Engineer: The target is Type A flavoprotein FprA: MPKVVVVYLSTSGNTKAMADAIVDGANSRNADAKAVNFHEAKIEDIIAADAIAIGSSTFHYKMLPPMEKFIENLKKANVAGKVGAAFGSYGWSGEAPVMIAEKMRELGMNVIDPVLRIQYQPTEKDLDECKRLGKDIVSKVKKIAEKPTRAGSGSKLEDASVREVKMGEGGH

The starting nanobody, numbered sequentially along its chain, is: EVQLVESGGGLVQAGGSLGLSCSASGLTESSYFTGWYRQAPGKQREFVARISTRGSTDYADTVKGRFTISRDNAKNTVYLQMNSLKPEDTAVYYCSSFSLLEGEYWGQGTLVTVSS

The two are predicted to dock like this:
């Protein structure tokens, strides 16, 4: 049973709503998934996880500093080779999830592309996309368990890991 | 303020045993690792062993089967039992704690000398 930890930093509840939907999607595929505020994340749960999804709001075109510190500390939590995913809500710009994904790749994680960004409060369709991400996380964990891939490589299964992430434009 | 205080270092003959302890105060998080690193003269600091607040342990390959890390939650103290010591184990041993929110803290170190 894949273990999935969805870590979030949410200033208005929007990113938490996304995290909860990701958990629902993952659990619908027989995962053991939970959402946790980054302040309450446990090192042992991170180490035991097969996948880690990290979500944060964007502030001043940047990742929020407490989340940046949290991600830097992950390097000591044995995360290389795990499935990674990044997500978040935004108002003006949505750089934080893109920056999170980049840092997770630097840590050697197998990051799902593209990152999931939602402007303002998630709609029902937006939450359906979050559930789909949860399902995709579980599928990638299972695929890697069948055919392990090298950690920290830039090589990807289908879509290039360098795919551009949309900013402020789109159907959200 | 976080403080880590090591004790138990000293001189021991090869094949002997030595116990180190690390007393911690000021740790505010409920989830962290406490562990031991060592540094021999002219070498880089290397990982030895660590234990989580829930008791999960990791060891360096060079010490597996010879060293045992344990903790006493009531005393907030971590122990490193070192058996079958070799001259190559001679180093300053540092206690360290690590958490996801605050990062690393270090003690001042305790010297272990293993004579042949």
């Amino acid at each position: 049973m894949p273990k999935v930890v969805v870590v979030y930093l949410s200033t208005s509840g929007n990113t938490k709503a996304m995290a909860d939907a990701i958990v629902d999607g993952a659990n619908s595929r027989n995962a053991d998934a939970k959402a946790v505020n980054f302040h309450e994340a446990k090192i042992e749960d991170i180490i035991a996880a097969d996948a880690i999804a990290i979500g944060s709001s964007t502030f001043h075109y940047k990742m929020l500093p407490p989340m940046e510190k949290f991600i830097e500390n992950l390097k000591k939590a044995n995360v290389a080779g795990k499935v990674g995913a990044a997500f978040g809500s935004y108002g003006w710009s949505g750089e934080a999830p893109v920056m999170i994904a980049e840092k997770m790749r630097e840590l050697g994680m197998n990051v799902i592309d593209p990152v999931l960004r939602i402007q303002y409060q998630p709609t029902e369709k937006d939450l359906d996309e979050c559930k789909r991400l949860g399902k995709d996380i579980v599928s990638k964990v299972k695929k890697i368990a069948e055919k392990p891939t090298r950690a920290g490589s830039g090589s990807k299964l289908e879509d290039a890991s360098v795919r551009e992430v949309k900013m402020g434009e789109g159907g959200h | 303020e976080v403080q880590l205080v090591e004790s138990g270092g000293g001189l021991v003959q090869a094949g002997g045993s030595l116990g180190l302890s690390c007393s911690a105060s000021g740790l505010t998080e409920s989830s962290y690792f406490t562990g031991w690193y060592r540094q021999a003269p002219g070498k880089q600091r290397e990982f030895v062993a660590r234990i989580s607040t829930r008791g999960s342990t990791d060891y360096a390959d060079t010490v597996k089967g010879r060293f045992t890390i344990s903790r006493d939650n009531a005393k907030n103290t971590v122990y490193l039992q070192m058996n079958s010591l070799k001259p190559e184990d001679t180093a300053v041993y540092y206690c360290s704690s690590f958490s996801l929110l605050e990062g690393e803290y270090w003690g001042q170190g305790t010297l272990v000398t293993v004579s042949s």

Analyst: All structures and binding effects here are model predictions, so experiments could show something different.

Engineer: In CDR1, S31 touches target K42 and hydrogen-bonds to the backbone of target I43. In CDR2, R54 forms a salt bridge and a backbone hydrogen bond with target E44. Do S31->R and R54->Q together bring stronger binding than the starting design's?

Analyst: No, predicted binding weakens, and the start remains the incumbent. The mutant has no reliable pose. Arginine may be repelled by target K42, and glutamine cannot form a salt bridge, but their effects can't be separated.

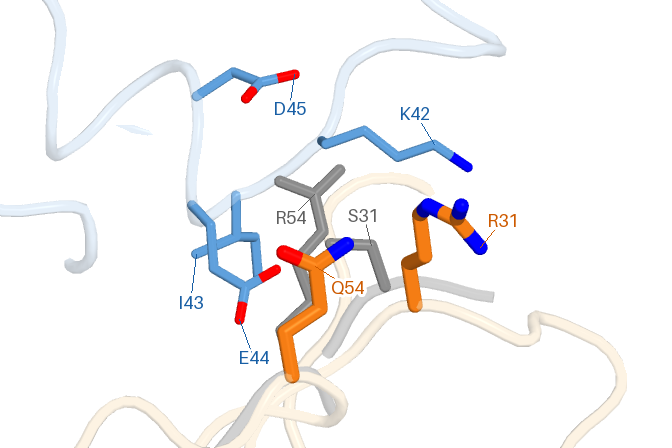
S31->R and R54->Q are overlaid on the earlier pose near target K42, I43, E44 and D45, with old side chains gray, new ones orange and target residues blue. In every panel, a dashed line is a polar contact in that particular model; the text follows the consensus of the predictions, so the two can differ.

Engineer: Consider R54->G with S99->N and L100->A in CDR3. R54 pairs with target E44, S99 grazes target N73, and L100 rests against target A41, I43 and F70. Does this raise, lower or preserve binding?

Analyst: It is predicted to lower it, with no dependable placement on the target. Shortening L100 plausibly empties a hydrophobic pocket, though the other mutations could contribute.

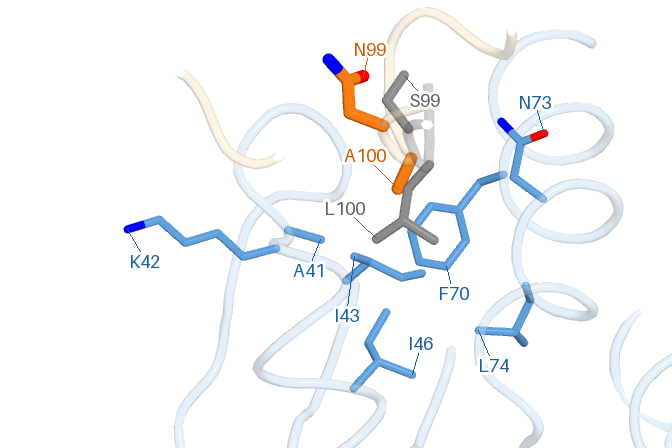
L100->A and S99->N are shown with target A41, K42, I43, I46, F70, N73 and L74.

Engineer: F33 in CDR1 lies on target I43 and I47, while S52 in CDR2 hydrogen-bonds to target E44. Is the F33->I, S52->G mutant going to bind worse?

Analyst: No, it is expected to bind better and becomes the incumbent. I33 keeps the same hydrophobic partners. G52 hardly reaches target E44, but binder S56 gains a hydrogen bond to it. The smaller residues may let the loops settle more comfortably, though neither is tested alone.

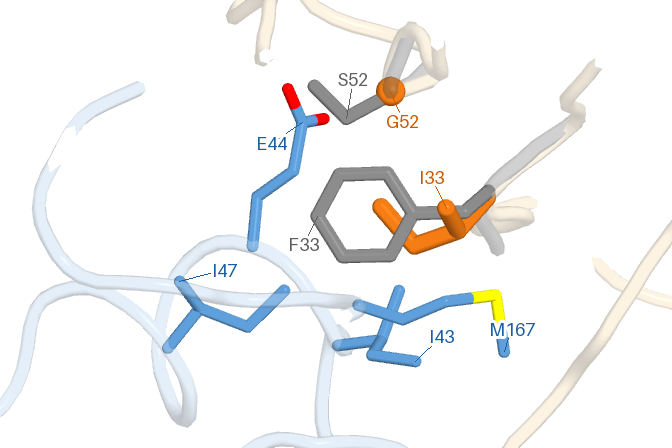
F33->I and S52->G appear near target I43, E44, I47 and M167, with the old binder overlaid on the new pose.

Engineer: R54 now forms salt bridges with target E44 and D45. Rank R54->Y against the incumbent: which binds more strongly?

Analyst: The mutant appears stronger in the prediction, so Y54 is carried forward. It keeps the backbone hydrogen bond to target E44 and packs against both E44 and K42. Positive charge is evidently dispensable here, perhaps because a broad ring can cover neighboring acidic and basic side chains alike.

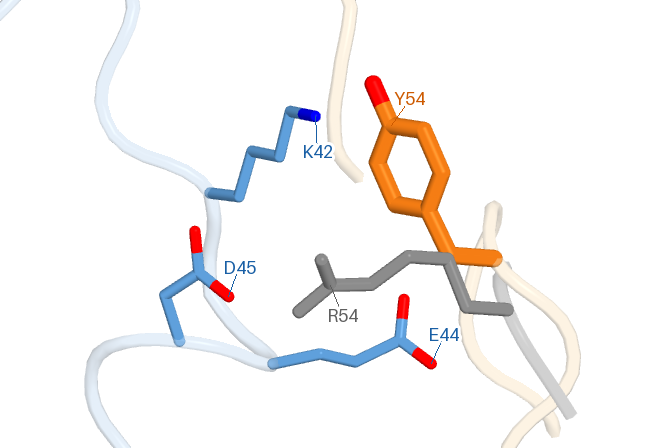
R54->Y is shown beside target K42, E44 and D45.

Engineer: L101 in CDR3 leans on target F38 and H39. What's L101->A likely to do to binding?

Analyst: Likely enhance it, according to the model, so this is the new incumbent. A101 still touches target F38, and the pose shifts. Binder S31 now hydrogen-bonds to the target E40 backbone, and binder T53 engages target K42 and E44, while some earlier backbone bonds disappear. Leucine's bulk may have hindered this arrangement.

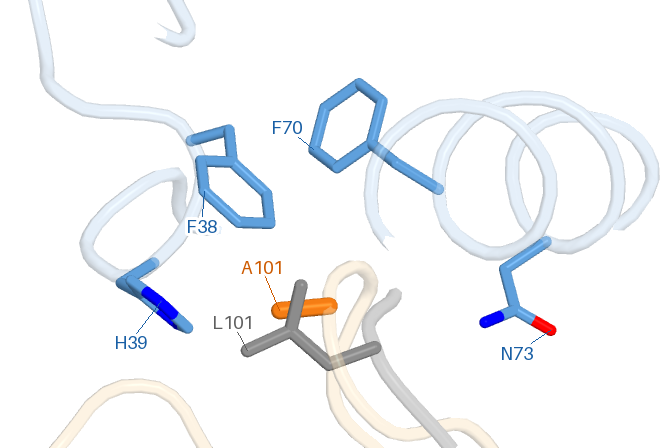
L101->A is shown with target F38, H39, F70 and N73.

Engineer: L100 now nestles among target A41, I43, I46, F70, N73 and L74, and A101 touches target F38. Do L100->I and A101->V bring stronger binding?

Analyst: No, predicted binding weakens sharply. I100 no longer reaches target I46, and V101 trades target F38 for H39 and a backbone bond to N73. The pose moves, costing binder S31 and T53 contacts. Both new side chains branch close to the backbone, which may fit this loop poorly.

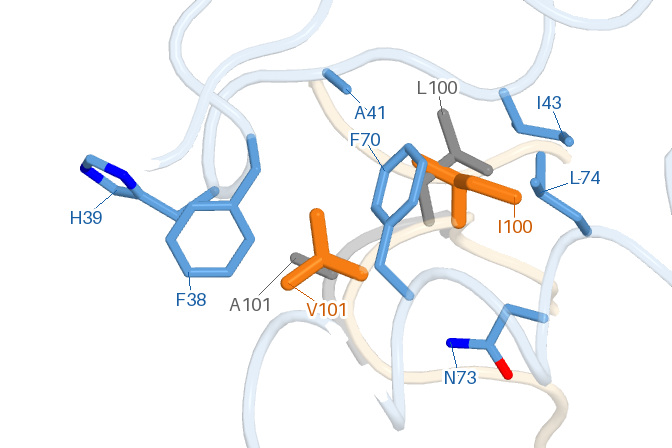
L100->I and A101->V appear near target F38, H39, A41, I43, F70, N73 and L74, with the old binder overlaid on the new pose.

Engineer: Consider I33->A, where the isoleucine sits against target I43. Does it raise, lower or preserve binding?

Analyst: It lowers computed binding. A33 makes no consistent contact with the target, suggesting that this position needs enough hydrophobic length to reach target I43.

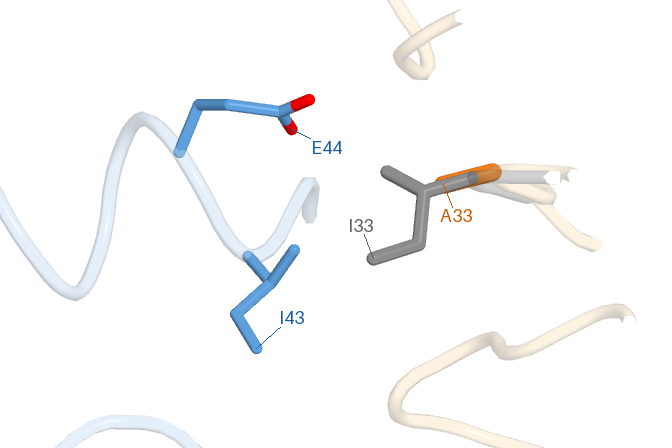
I33->A is shown near target I43 and E44.

Engineer: Y54 covers target K42, E44 and D45, hydrogen-bonding to D45, while A101 meets target F38. Is the Y54->Q, A101->Q mutant going to bind worse?

Analyst: Yes, it is predicted to bind worse. Q54 retains only target E44. Q101 hydrogen-bonds to the backbones of target F38 and A41, but binder T53 loses its packing on target K42 and E44. The added polar bonds may not repay the lost surface contact.

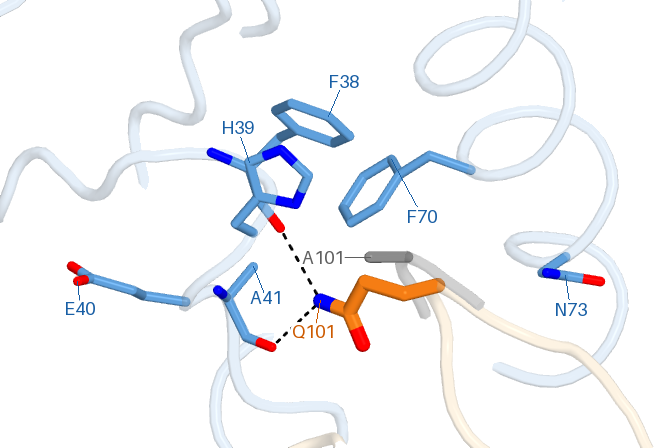
A101->Q is shown with target F38, H39, E40, A41, F70 and N73.

Engineer: T53 touches target K42 and hydrogen-bonds to target E44. F98 in CDR3 spans target I43, N73 and K76. Which binds more strongly, the incumbent or T53->N with F98->G?

Analyst: The incumbent, by a wide predicted margin. The mutant finds no convincing pose. Glycine removes a large nonpolar surface and may loosen CDR3, although asparagine at 53 could also be responsible.

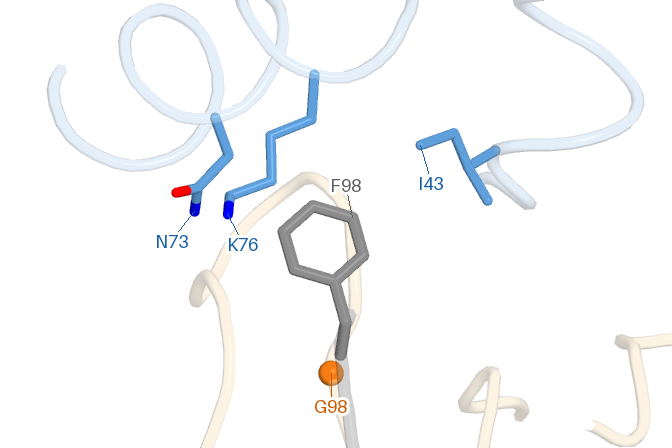
F98->G is overlaid on the earlier pose beside target I43, N73 and K76.

Engineer: E29 in CDR1 only brushes target H39, and T53 holds target K42 and E44. What are E29->T and T53->S likely to do?

Analyst: Likely enhance binding, the model says, and both are kept. T29 hydrogen-bonds to target E40 and the H39 backbone, while binder T28 and S31 gain bonds to H39 and E40 respectively. S53 preserves the bonds to target E44. Removing a negative charge near target E40 may let CDR1 approach, though the credit can't be divided.

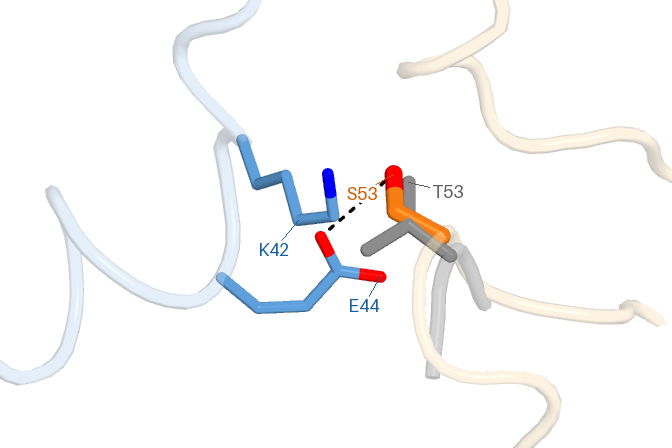
T53->S is shown with target K42 and E44.

Engineer: D58 in CDR2 and S96 in CDR3 have no stable target contacts, and Y105 in CDR3 skims target K69. Do D58->Y, S96->T and Y105->S bring stronger binding?

Analyst: Yes, stronger binding is predicted, and all are carried forward. Y58 lies against target V162 and R163, while T96 and S105 just graze target M167. Binder I33 gains target V165, and framework Y37 and F47 meet target M167 and R163 respectively. The group seems to extend the interface onto the target's C-terminal stretch.

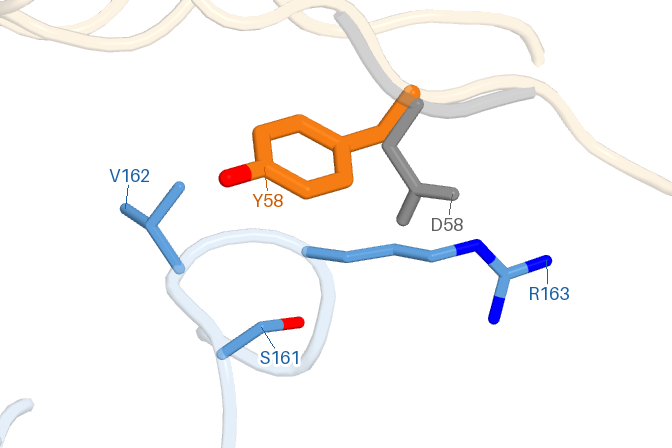
D58->Y appears near target S161, V162 and R163, with the old binder overlaid on the new pose.

Engineer: Consider S53->P. The serine touches target K42 and bonds to target E44 through both backbone and side chain. Does this raise, lower or preserve binding?

Analyst: It lowers predicted binding greatly. P53 still touches target K42 and E44, but the hydrogen bonds vanish, as do those from binder T29 and S31 to target E40. Proline has neither a backbone NH nor a hydroxyl to donate, which probably explains much of the loss.

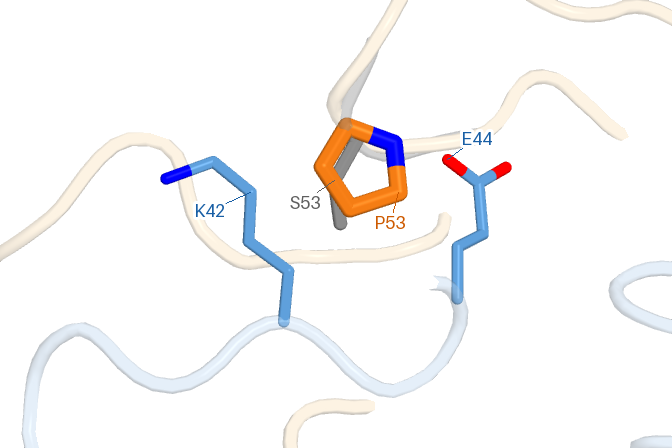
S53->P is shown beside target K42 and E44.

Engineer: S31 hydrogen-bonds to target E40 and K42, L100 fills the pocket by target I43 and F70, and E104 in CDR3 forms a salt bridge with target K76. Is the S31->Y, L100->W, E104->M mutant going to bind worse?

Analyst: Yes, far worse in the prediction, with no trustworthy pose. The larger rings may crowd snug sites, and methionine cannot keep the salt bridge. Any of these could matter.

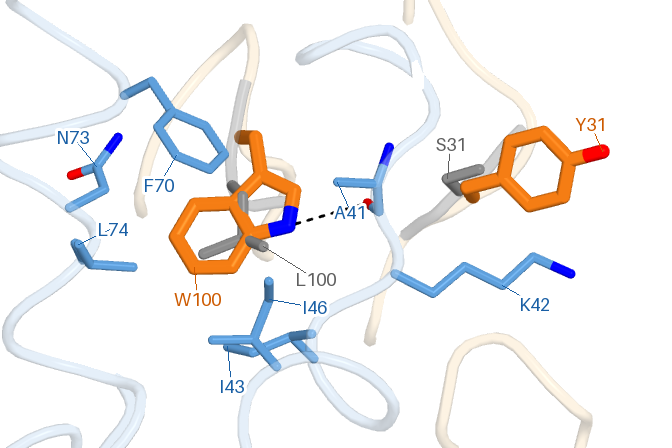
L100->W and S31->Y are shown with target A41, K42, I43, I46, F70, N73 and L74.

Engineer: R50 in CDR2 hydrogen-bonds to the backbones of target V162, R163 and V165, while G103 in CDR3 lightly touches target K69 and N73. How does R50->L with G103->S rank against the incumbent?

Analyst: The incumbent is expected to bind much more strongly. S103 gains a hydrogen bond to target K69, but L50 merely grazes target S161. The pose shifts, and binder Y37 and F47 lose their contacts with target M167 and R163. Arginine probably secures this stretch through bonds that leucine cannot make, though the glycine may matter too.

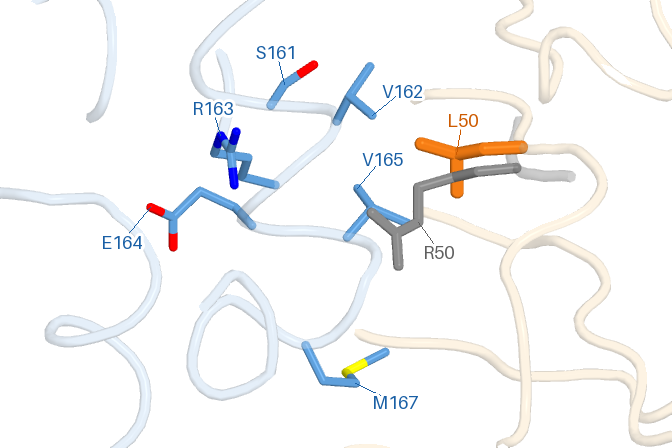
R50->L is shown with target S161, V162, R163, E164, V165 and M167.

Engineer: I33 contacts target I43, V162 and V165, and Y58 covers target V162 and R163. What are I33->N and Y58->M likely to do?

Analyst: Likely diminish binding, by the model's estimate. N33 scarcely touches target I43 and E44, M58 has no lasting contact, and binder Y37, F47 and R50 lose interactions with the C-terminal stretch. A polar amide seems ill suited to these nonpolar partners, and methionine lacks tyrosine's flat face.

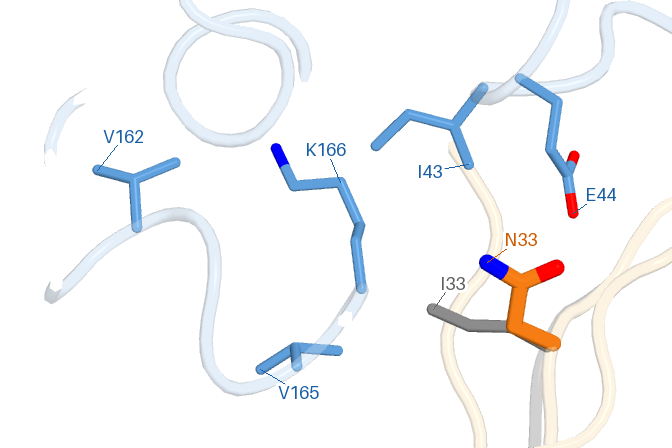
I33->N is shown near target I43, E44, V162, V165 and K166.

Engineer: Which design comes out best overall?

Analyst: The one carrying E29->T, F33->I, S52->G, T53->S, R54->Y, D58->Y, S96->T, L101->A and Y105->S. It is predicted to bind far better than the start, with a confidently modelled interface.

Its sequence is: EVQLVESGGGLVQAGGSLGLSCSASGLTTSSYITGWYRQAPGKQREFVARIGSYGSTYYADTVKGRFTISRDNAKNTVYLQMNSLKPEDTAVYYCTSFSLAEGESWGQGTLVTVSS

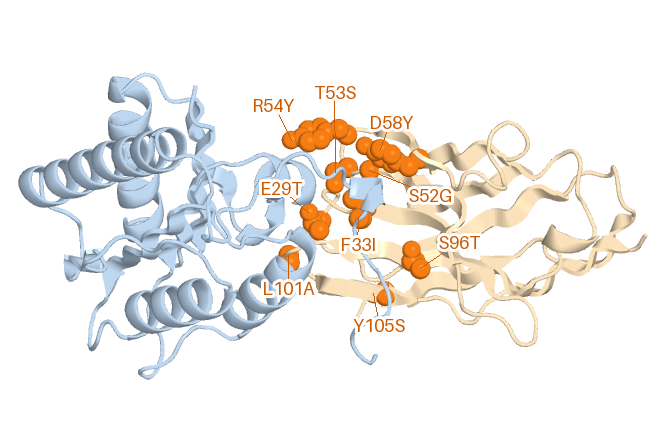
The whole final complex shows the target in pale blue and the binder in pale orange, with side chains that differ from the start as orange spheres.

Engineer: What does this target want from a binder?

Analyst: The predictions favor a hydrophobic core around target I43 and F70, supplied by binder I33, F98 and L100, with a small alanine at 101. Beside it, they favor small hydroxyl residues at binder 29, 31 and 53 to hydrogen-bond with target H39, E40, K42 and E44, and tyrosine at 54 to cover target K42, E44 and D45. Binder R50, Y58 and framework aromatics hold the target stretch from V162 to G168, while binder E104 pairs with target K76.

Single mutations argue against alanine at binder 33, proline at 53 and a return to leucine at 101 or arginine at 54. Less certainly, because the evidence comes from combined mutations, the predictions discourage bulk at 31, reshaping L100, and removing the F98 ring or the R50 hydrogen bonds.